# Minibinder design against an Actinomycetota ester cyclase

The target was an ester cyclase from Actinomycetota, possibly a single domain of it.

Target sequence: MSVERNKDTFRRYVEEVWKEEKLDIVDEVFAAKYLSHQSDGSVLERGPEDVKKFVEEYRSAFSDIEDIVEDMIGEDDKVVTRWTLRATHTGDFRGIPATGNRVHVTGIGIFRFSDGGKVVESWDSLDQLGMMRQLGAIPEPEGAGA

Starting minibinder: MKEKVKKAREILLKLSLEEQEEAYEIILDAAYAYHEKYPNQTPQGDPPFGFMAALLFILKKEIEKRRAQ

Co-folded model of the target and the binder:
């Protein structure tokens, strides 16, 4: 029961926040304080306002954002997603001015939910090197063309 | 991060073409080394990698522009 509620909550986040631009839904999905694990082993304490800034950053930099959940698996208090992001780079992104390039980026997220049904911990990974190559900031490897 | 990129741009644009080409290679090596150590980044970003990527973009565009003159 809580697994299906947690999966439904995450589906609301993808659909209502990312597709329908209802930023207020972030407050219903994420706890006031949640632990965001970084790839370097550090852990940041974040809240819904950090998630809203993250969403706004992507929407200001990219148009036609498609956040596609390829798989969603739930067990105990965790939901795991495998996702694909497609978008067009039409604004400044972290200091890289608009290129007009289309991006196709994949990733995996693991989200732990409280008994109250909100995200309290996250582990995320995306292909950032691939993303920066598609933006033209990092060159393609030998033999890839151009 | 945008403020730091803008300041770095001012400095990088004052370099000679040869210096810009050298800086590009140095920063690219650093970006690959960073990625090798921390290959999976969060969607919310990793400021050191993002910063290096932005500087590489700036240098690439300026080098291409100057070579086309």
């Amino acid at each position: 029961m809580s697994v299906e509620r947690n999966k439904d909550t995450f589906r609301r986040y993808v659909e209502e926040v990312w597709k329908e631009e209802k930023l207020d839904i972030v407050d219903e999905v994420f706890a006031a304080k949640y632990l965001s694990h970084q790839s370097d082993g550090s852990v940041l304490e974040r809240g819904p306002e950090d998630v809203k800034k993250f969403v706004e950053e992507y929407r200001s930099a990219f148009s036609d954002i498609e956040d596609i959940v390829e798989d969603m698996i739930g067990e105990d208090d965790k939901v795991v997603t495998r996702w694909t992001l497609r978008a067009t780079h039409t604004g400044d992104f972290r200091g890289i001015p608009a290129t007009g390039n289309r991006v196709h980026v994949t990733g995996i997220g693991i989200f732990r939910f409280s008994d109250g049904g909100k995200v309290v911990e996250s582990w995320d990974s995306l292909d950032q090197l691939g993303m920066m190559r598609q933006l033209g900031a990092i060159p393609e490897p030998e033999g890839a063309g151009a | 991060m945008k403020e730091k990129v803008k300041k770095a741009r001012e400095i990088l644009l004052k370099l000679s073409l040869e210096e810009q080409e050298e800086a590009y290679e140095i920063i690219l090596d650093a970006a690959y080394a960073y990625h090798e150590k921390y290959p999976n980044q969060t969607p919310q970003g990793d400021p050191p990698f993002g910063f290096m990527a932005a500087l590489l973009f700036i240098l690439k565009k300026e080098i291409e522009k100057r070579r086309a003159q």

All structures and binding outcomes here were computed, and none was measured in an assay.

## 1. Positions 49 and 50

With leucine in place of Phe49 and arginine in place of Gly50, both in the binder's third helix, predicted affinity decreased sharply from the starting baseline. Phe49 had rested against target Gln128, Leu129 and Met132, while Gly50 just grazed target Arg94 and Gln128. The candidate could not be placed reliably. Lost aromatic packing or a positive charge near Arg94 could have been responsible.

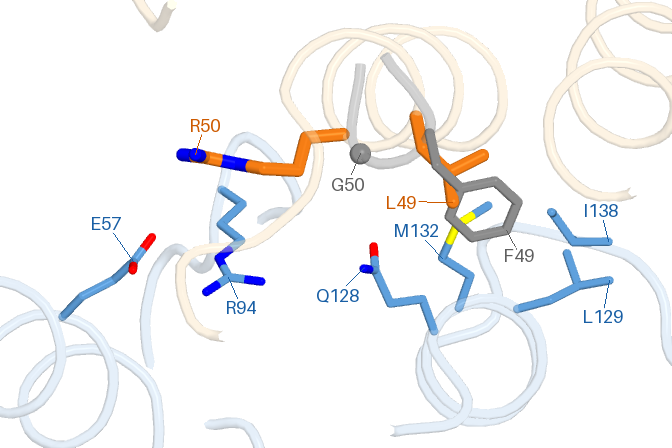
Leucine in place of Phe49 and arginine in place of Gly50 near target Arg94, Gln128 and Met132, with old side chains gray, new ones orange and target residues blue. Throughout, dashed lines are the polar contacts of just the one model drawn; the text follows the consensus of the predictions, so the two can differ.

## 2. Position 56

Phenylalanine in place of Leu56, in the third helix, was predicted to be strongly deleterious. The leucine had only brushed target Ala137 and Ile138, and no dependable binding mode emerged for the ring, so the contacts left the cause open.

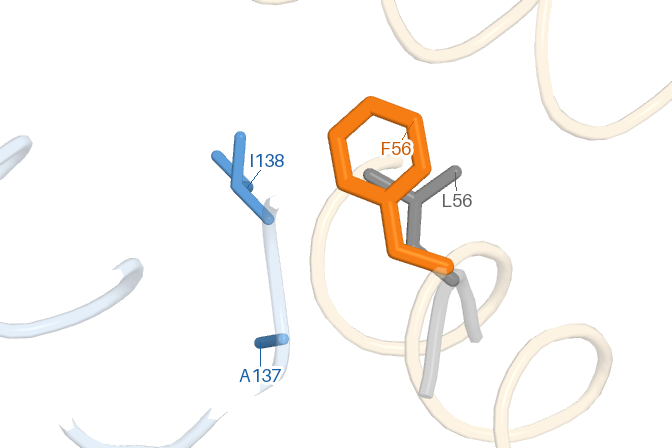
Phenylalanine in place of Leu56, with target Ala137 and Ile138.

## 3. Position 9

Glutamate in place of Arg9, in the first helix, was predicted to be neutral, and the baseline stood. Neither residue made steady target contact. Binder Lys2 lost its salt bridge to target Asp92, and binder Lys60 its hydrogen bond to the target's Gly136 backbone, suggesting that both were dispensable.

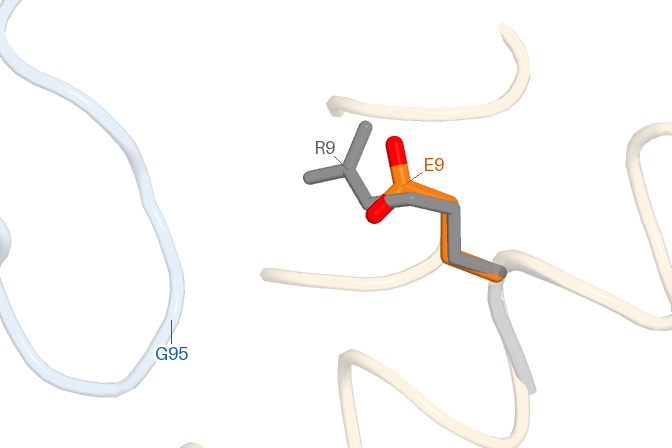
Glutamate in place of Arg9, with target Gly95.

## 4. Position 56

Predicted affinity was lower with methionine in place of Leu56. The flexible side chain settled against target Ile138, and binder Phe57 gained contact with target Gly136. These gains did not explain the decline; leucine may have supported the binder's own fold better.

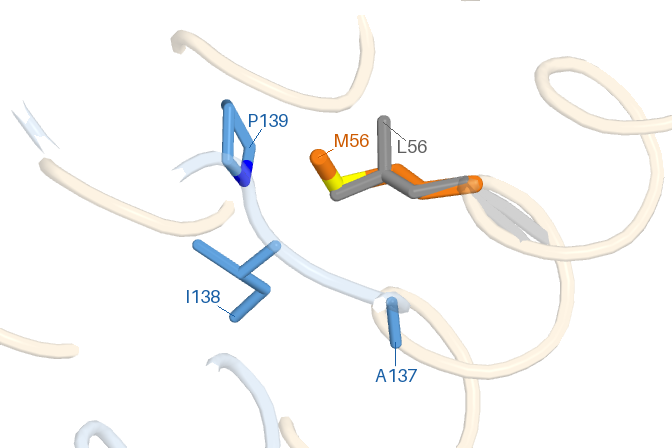
Methionine in place of Leu56, with target Ala137, Ile138 and Pro139.

## 5. Positions 32 and 39

Leucine in place of Tyr32, in the second helix, together with isoleucine in place of Pro39, in the following loop, was computed to be highly unfavorable. Tyr32 had packed against target Ile138 and hydrogen-bonded to the target's Pro139 backbone. Leucine, shorter and without a hydroxyl, kept only glancing contacts. Ile39 lost proline's faint touch on target Leu126, and removing the proline may also have loosened the loop.

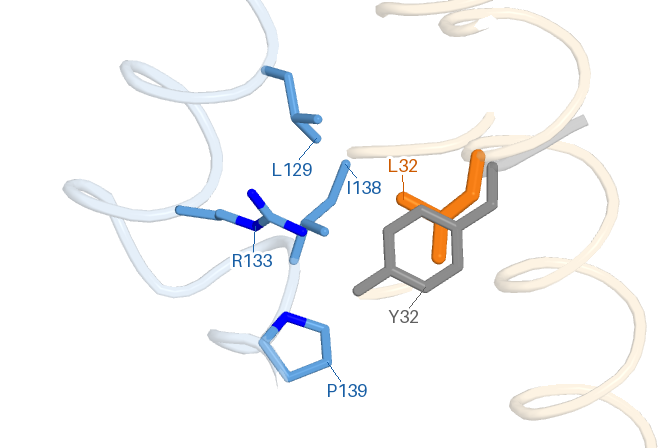
Leucine in place of Tyr32, with target Leu129, Arg133, Ile138 and Pro139.

## 6. Positions 43 and 54

Valine in place of loop residue Pro43 and asparagine in place of third-helix Ala54 greatly decreased predicted affinity. Like proline, valine lay against target Phe54, Trp83, Asp124 and Leu126, but it traded a backbone hydrogen bond with target Tyr58 for one with Asp124. Asn54 still met target Gly95 and added a bond to the target's Arg94 backbone, while binder Gln44 lost its bond to that arginine. Either larger side chain may have disturbed the fit.

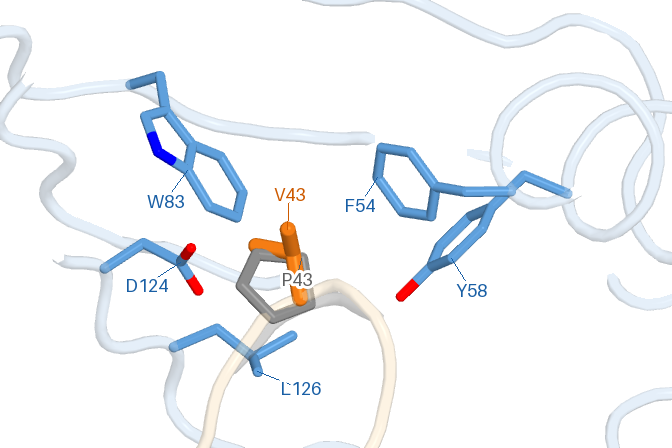
Valine in place of Pro43, with target Phe54, Tyr58, Trp83, Asp124 and Leu126.

## 7. Position 46

Proline in place of Asp46, in the loop, left predicted affinity about the same and was not kept. Aspartate's marginal contacts with target Ser39 and Gln128 disappeared, and apparently had contributed little.

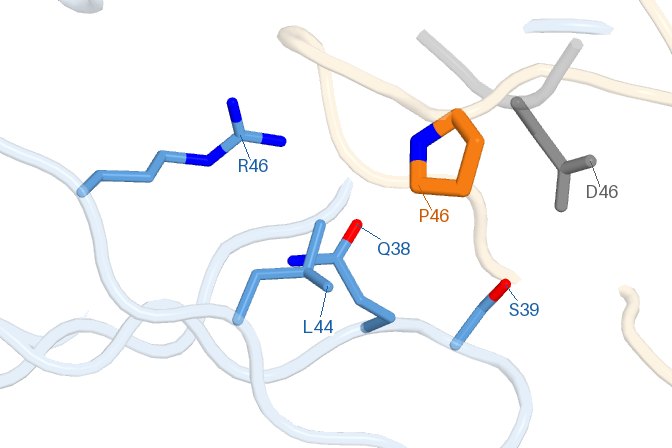
Proline in place of Asp46, with target Gln38, Ser39 and Arg46.

## 8. Positions 6 and 43

Predicted affinity increased with glutamate in place of first-helix Lys6 and alanine in place of Pro43, and this candidate became the baseline. Neither residue at position 6 steadily touched the target. Ala43 gave up packing with target Trp83 and Asp124 but kept target Phe54 and Leu126. Its backbone retained hydrogen bonds to target Tyr58 and Arg94 and added one to Asp124, plausibly through the amide hydrogen that proline lacks. The two substitutions were not tested separately.

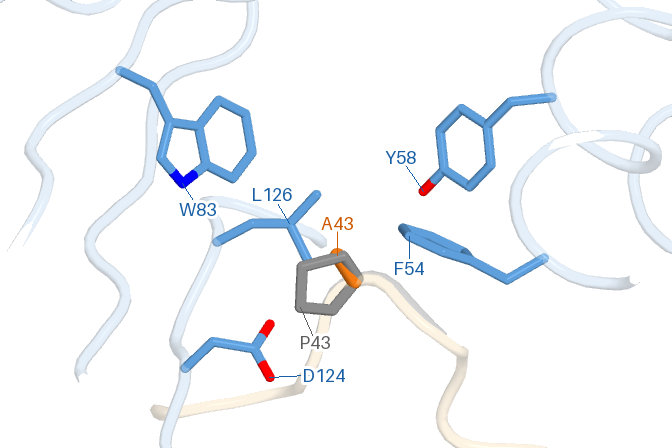
Alanine in place of Pro43, with target Phe54, Tyr58, Trp83, Asp124 and Leu126.

## 9. Positions 38, 46 and 57

Valine in place of Tyr38, threonine in place of Asp46 and isoleucine in place of Phe57 were together predicted to be severely deleterious. In the baseline's loop, Tyr38 covered target Ser39 and Asp40, and Asp46 hydrogen-bonded to that serine. In its third helix, Phe57 spread across target Ile96, Pro97, Thr99, Gly136 and Ala137. No trustworthy complex was obtained, possibly because two broad aromatic surfaces were removed.

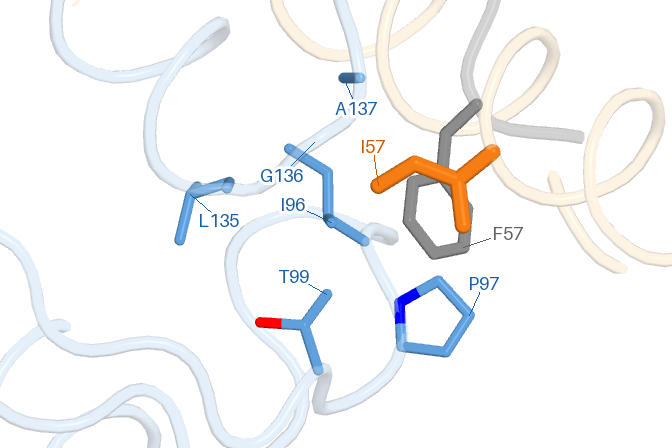
Isoleucine in place of Phe57, with target Ile96, Pro97, Thr99 and Ala137.

## 10. Position 49

Threonine in place of Phe49 gave lower predicted affinity. It still reached target Gln128 and Leu129, but no longer target Ile138. In the binder's loop, Ala43 lost its bond to target Tyr58 and Gln44 let go of target Arg46. A small polar side chain probably covered this largely hydrophobic patch less well than the ring.

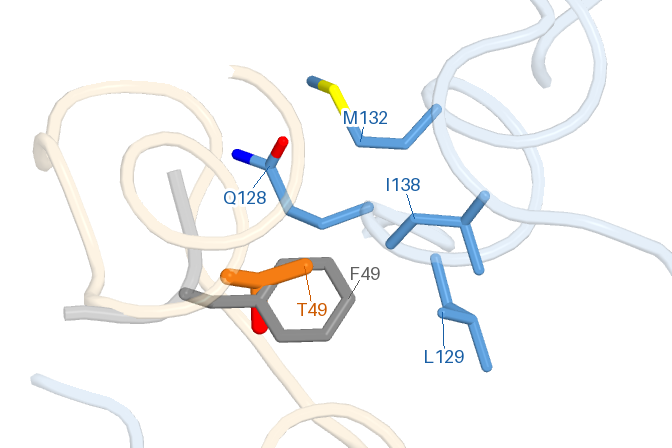
Threonine in place of Phe49, with target Gln128, Leu129, Met132 and Ile138.

## 11. Positions 35 and 43

Asparagine in place of second-helix His35, combined with proline in place of Ala43, was computed to be unfavorable. Asn35 preserved histidine's contact with target Leu129. Proline regained target Trp83 but forfeited the backbone bond to target Asp124. This was consistent with a preference for alanine, although the asparagine could also have mattered.

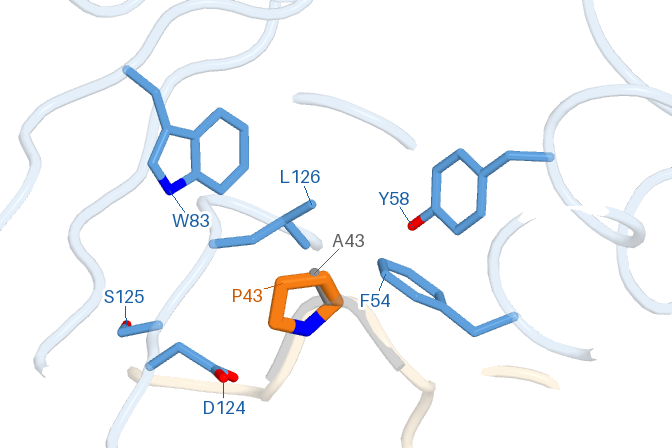
Proline in place of Ala43, with target Phe54, Trp83, Asp124 and Leu126.

## 12. Position 44

With valine in place of loop residue Gln44, predicted affinity decreased steeply. Glutamine had hydrogen-bonded to target Tyr34 and Arg46 and lain against target Arg46 and Phe54. Valine kept only the Phe54 contact and gained a backbone bond to target Arg94. It seemed too short to reach Arg46.

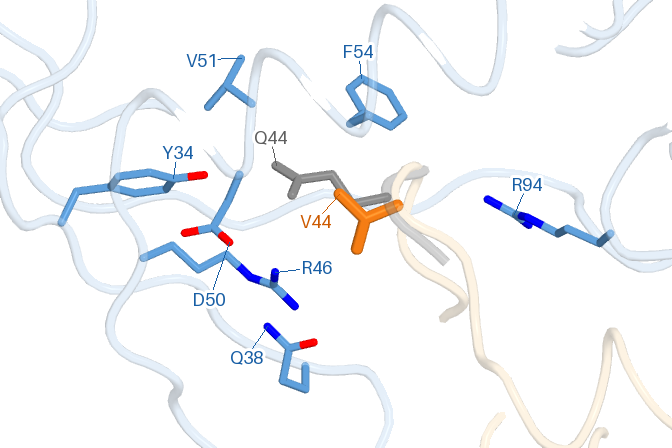
Valine in place of Gln44, with target Tyr34, Arg46, Phe54 and Arg94.

## 13. Positions 33, 44 and 50

Glutamate in place of second-helix Ala33, methionine in place of Gln44 and valine in place of Gly50 were jointly predicted to be beneficial, and all were carried forward. Position 33 had no steady target contact before or after. Met44 lost glutamine's side-chain hydrogen bonds but still packed against target Arg46 and Phe54, and its backbone bonded to target Arg94. Reach may therefore have mattered more than polarity there. Val50 turned glycine's glancing contact with Arg94 into packing. No single substitution could be credited.

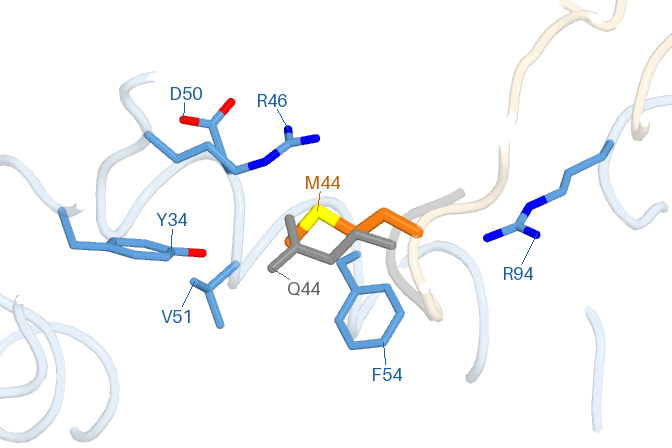
Methionine in place of Gln44, with target Tyr34, Arg46, Phe54 and Arg94.

## 14. Position 56

Predicted affinity was much lower with lysine in place of Leu56, and the binding mode became uncertain. Leucine had scarcely met target Ala137 and Ile138. Aromatic, flexible nonpolar and charged replacements had all fared worse, perhaps because leucine's particular shape held the binder's helix in position.

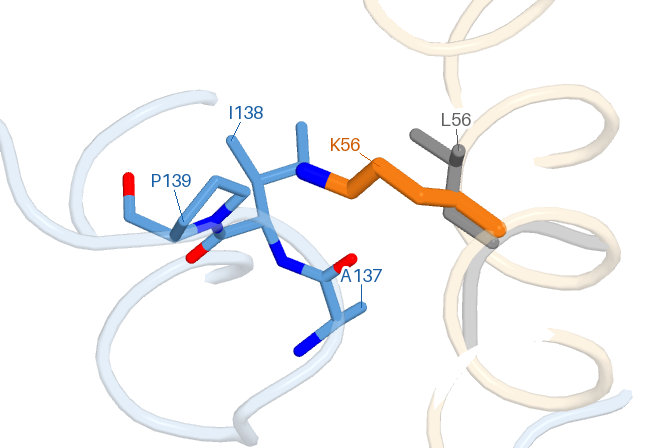
Lysine in place of Leu56, laid onto the baseline's pose, with target Ala137, Ile138 and Pro139.

## 15. Position 46

Serine in place of Asp46 increased predicted affinity and set a new baseline. Serine made no steady target contact, giving up aspartate's hydrogen bond to target Ser39. The binder's Thr42 backbone bonded to that residue instead, its Gly45 took over from Met44 in bonding to target Arg94, and its Phe49 gained target Met132. Binder Ala43 lost its bond to target Tyr58. Since proline had been neutral on an earlier baseline, the benefit probably came from how serine let the loop settle, rather than from charge removal alone.

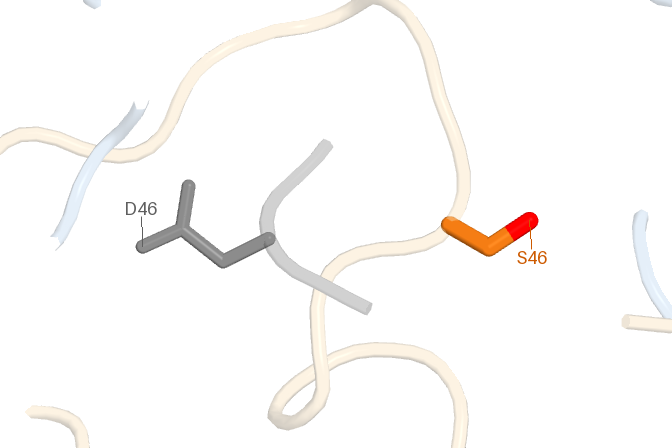
Serine in place of Asp46, with the old binder laid onto the new pose and no target residue close enough to draw.

## 16. Positions 32 and 43

Histidine in place of Tyr32 with leucine in place of Ala43 was predicted to be deleterious. The smaller ring only skimmed target Ile138, where tyrosine had packed. Leu43 kept alanine's contacts and added target Tyr58 and Trp83, but binder Thr42 lost its bond to target Ser39. Weaker ring packing or a displaced loop may have outweighed the extra contact.

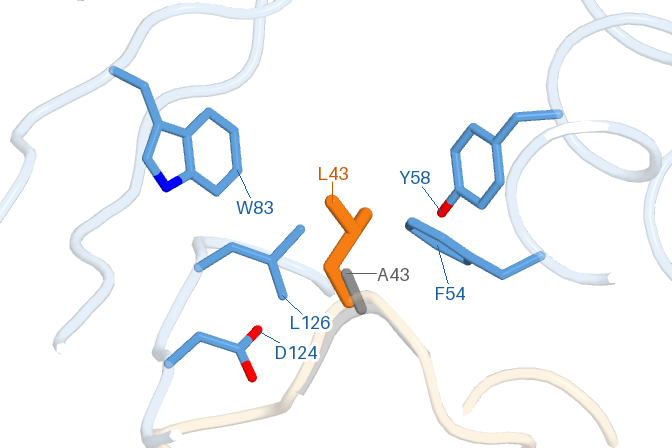
Leucine in place of Ala43, with target Phe54, Tyr58, Trp83 and Leu126.

## 17. Position 54

Glutamate in place of Ala54 was computed to be very unfavorable. Alanine had sat against target Ile96, and the candidate found no reliable placement. Taken with the earlier asparagine candidate, this suggested little tolerance for larger polar groups against this target loop.

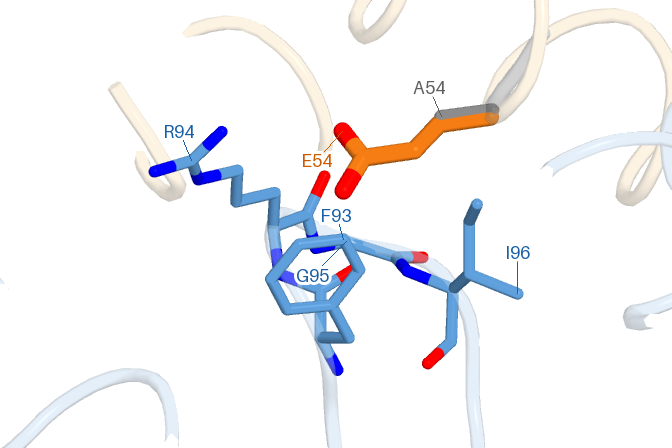
Glutamate in place of Ala54, laid onto the baseline's pose, with target Arg94, Gly95 and Ile96.

## 18. Positions 38, 42 and 57

Predicted affinity decreased drastically with serine in place of Tyr38, arginine in place of Thr42 and aspartate in place of Phe57. Loop residue Thr42 had nestled against target Gln38 and Asp124, with backbone bonds to target Ser39 and Gln128. The candidate could not be positioned with confidence. Losing both rings, putting a charge against target Ile96 and Pro97, or crowding the loop could each have contributed.

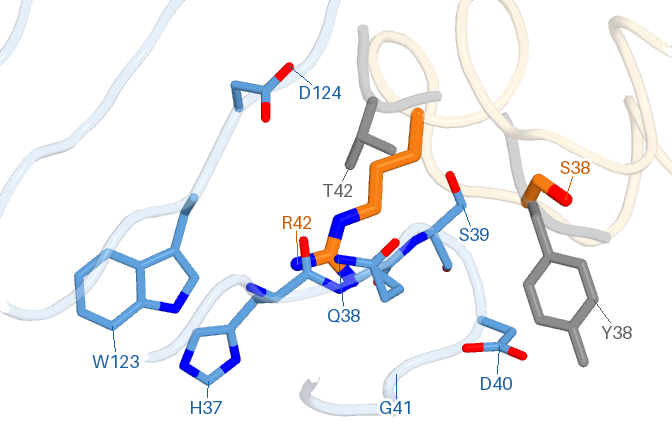
Arginine in place of Thr42 and serine in place of Tyr38, laid onto the baseline's pose, with target Gln38, Ser39, Asp40 and Asp124.

## The best design

Candidate 15 was the best overall, with a confidently modelled interface and far higher predicted affinity than the start. It carried the new binder residues Glu6, Glu33, Ala43, Met44, Ser46 and Val50.

Final sequence: MKEKVEKAREILLKLSLEEQEEAYEIILDAAYEYHEKYPNQTAMGSPPFVFMAALLFILKKEIEKRRAQ

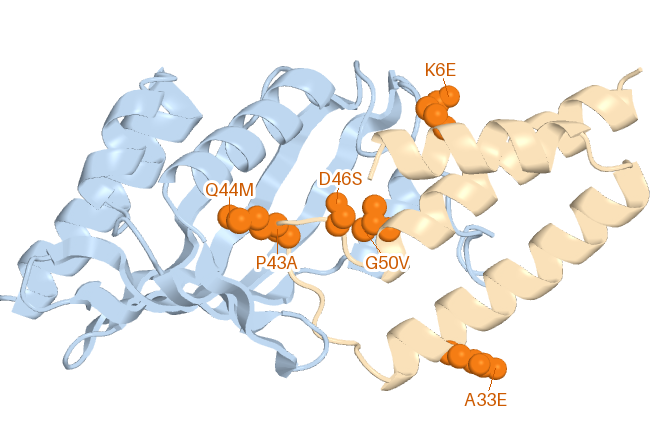
The final complex, with the target pale blue, the binder pale orange and side chains that differ from the start as orange spheres.

## What the predictions favored

The predictions favored a binder loop anchored by backbone hydrogen bonds, from Gln41 to target Leu126, Thr42 to target Ser39 and Gln128, Ala43 to target Asp124 and Arg94, and Gly45 to Arg94. The best loop had a small side chain at 43, a long unbranched one at 44 against target Arg46 and Phe54, and serine at 46.

Around the loop, they favored aromatic binder residues: Phe49 on target Leu129, Met132 and Ile138, Tyr32 on Ile138, Phe57 on target Ile96 and Pro97, and Tyr38 on target Ser39 and Asp40. Valine at binder position 50 fitted against target Arg94. Of these positions, only 49 was changed alone.

They argued against shrinking those rings, putting valine at binder position 44, placing larger polar residues at 54 or replacing Leu56. Candidates with larger residues at 43 also fared worse, though always alongside another substitution.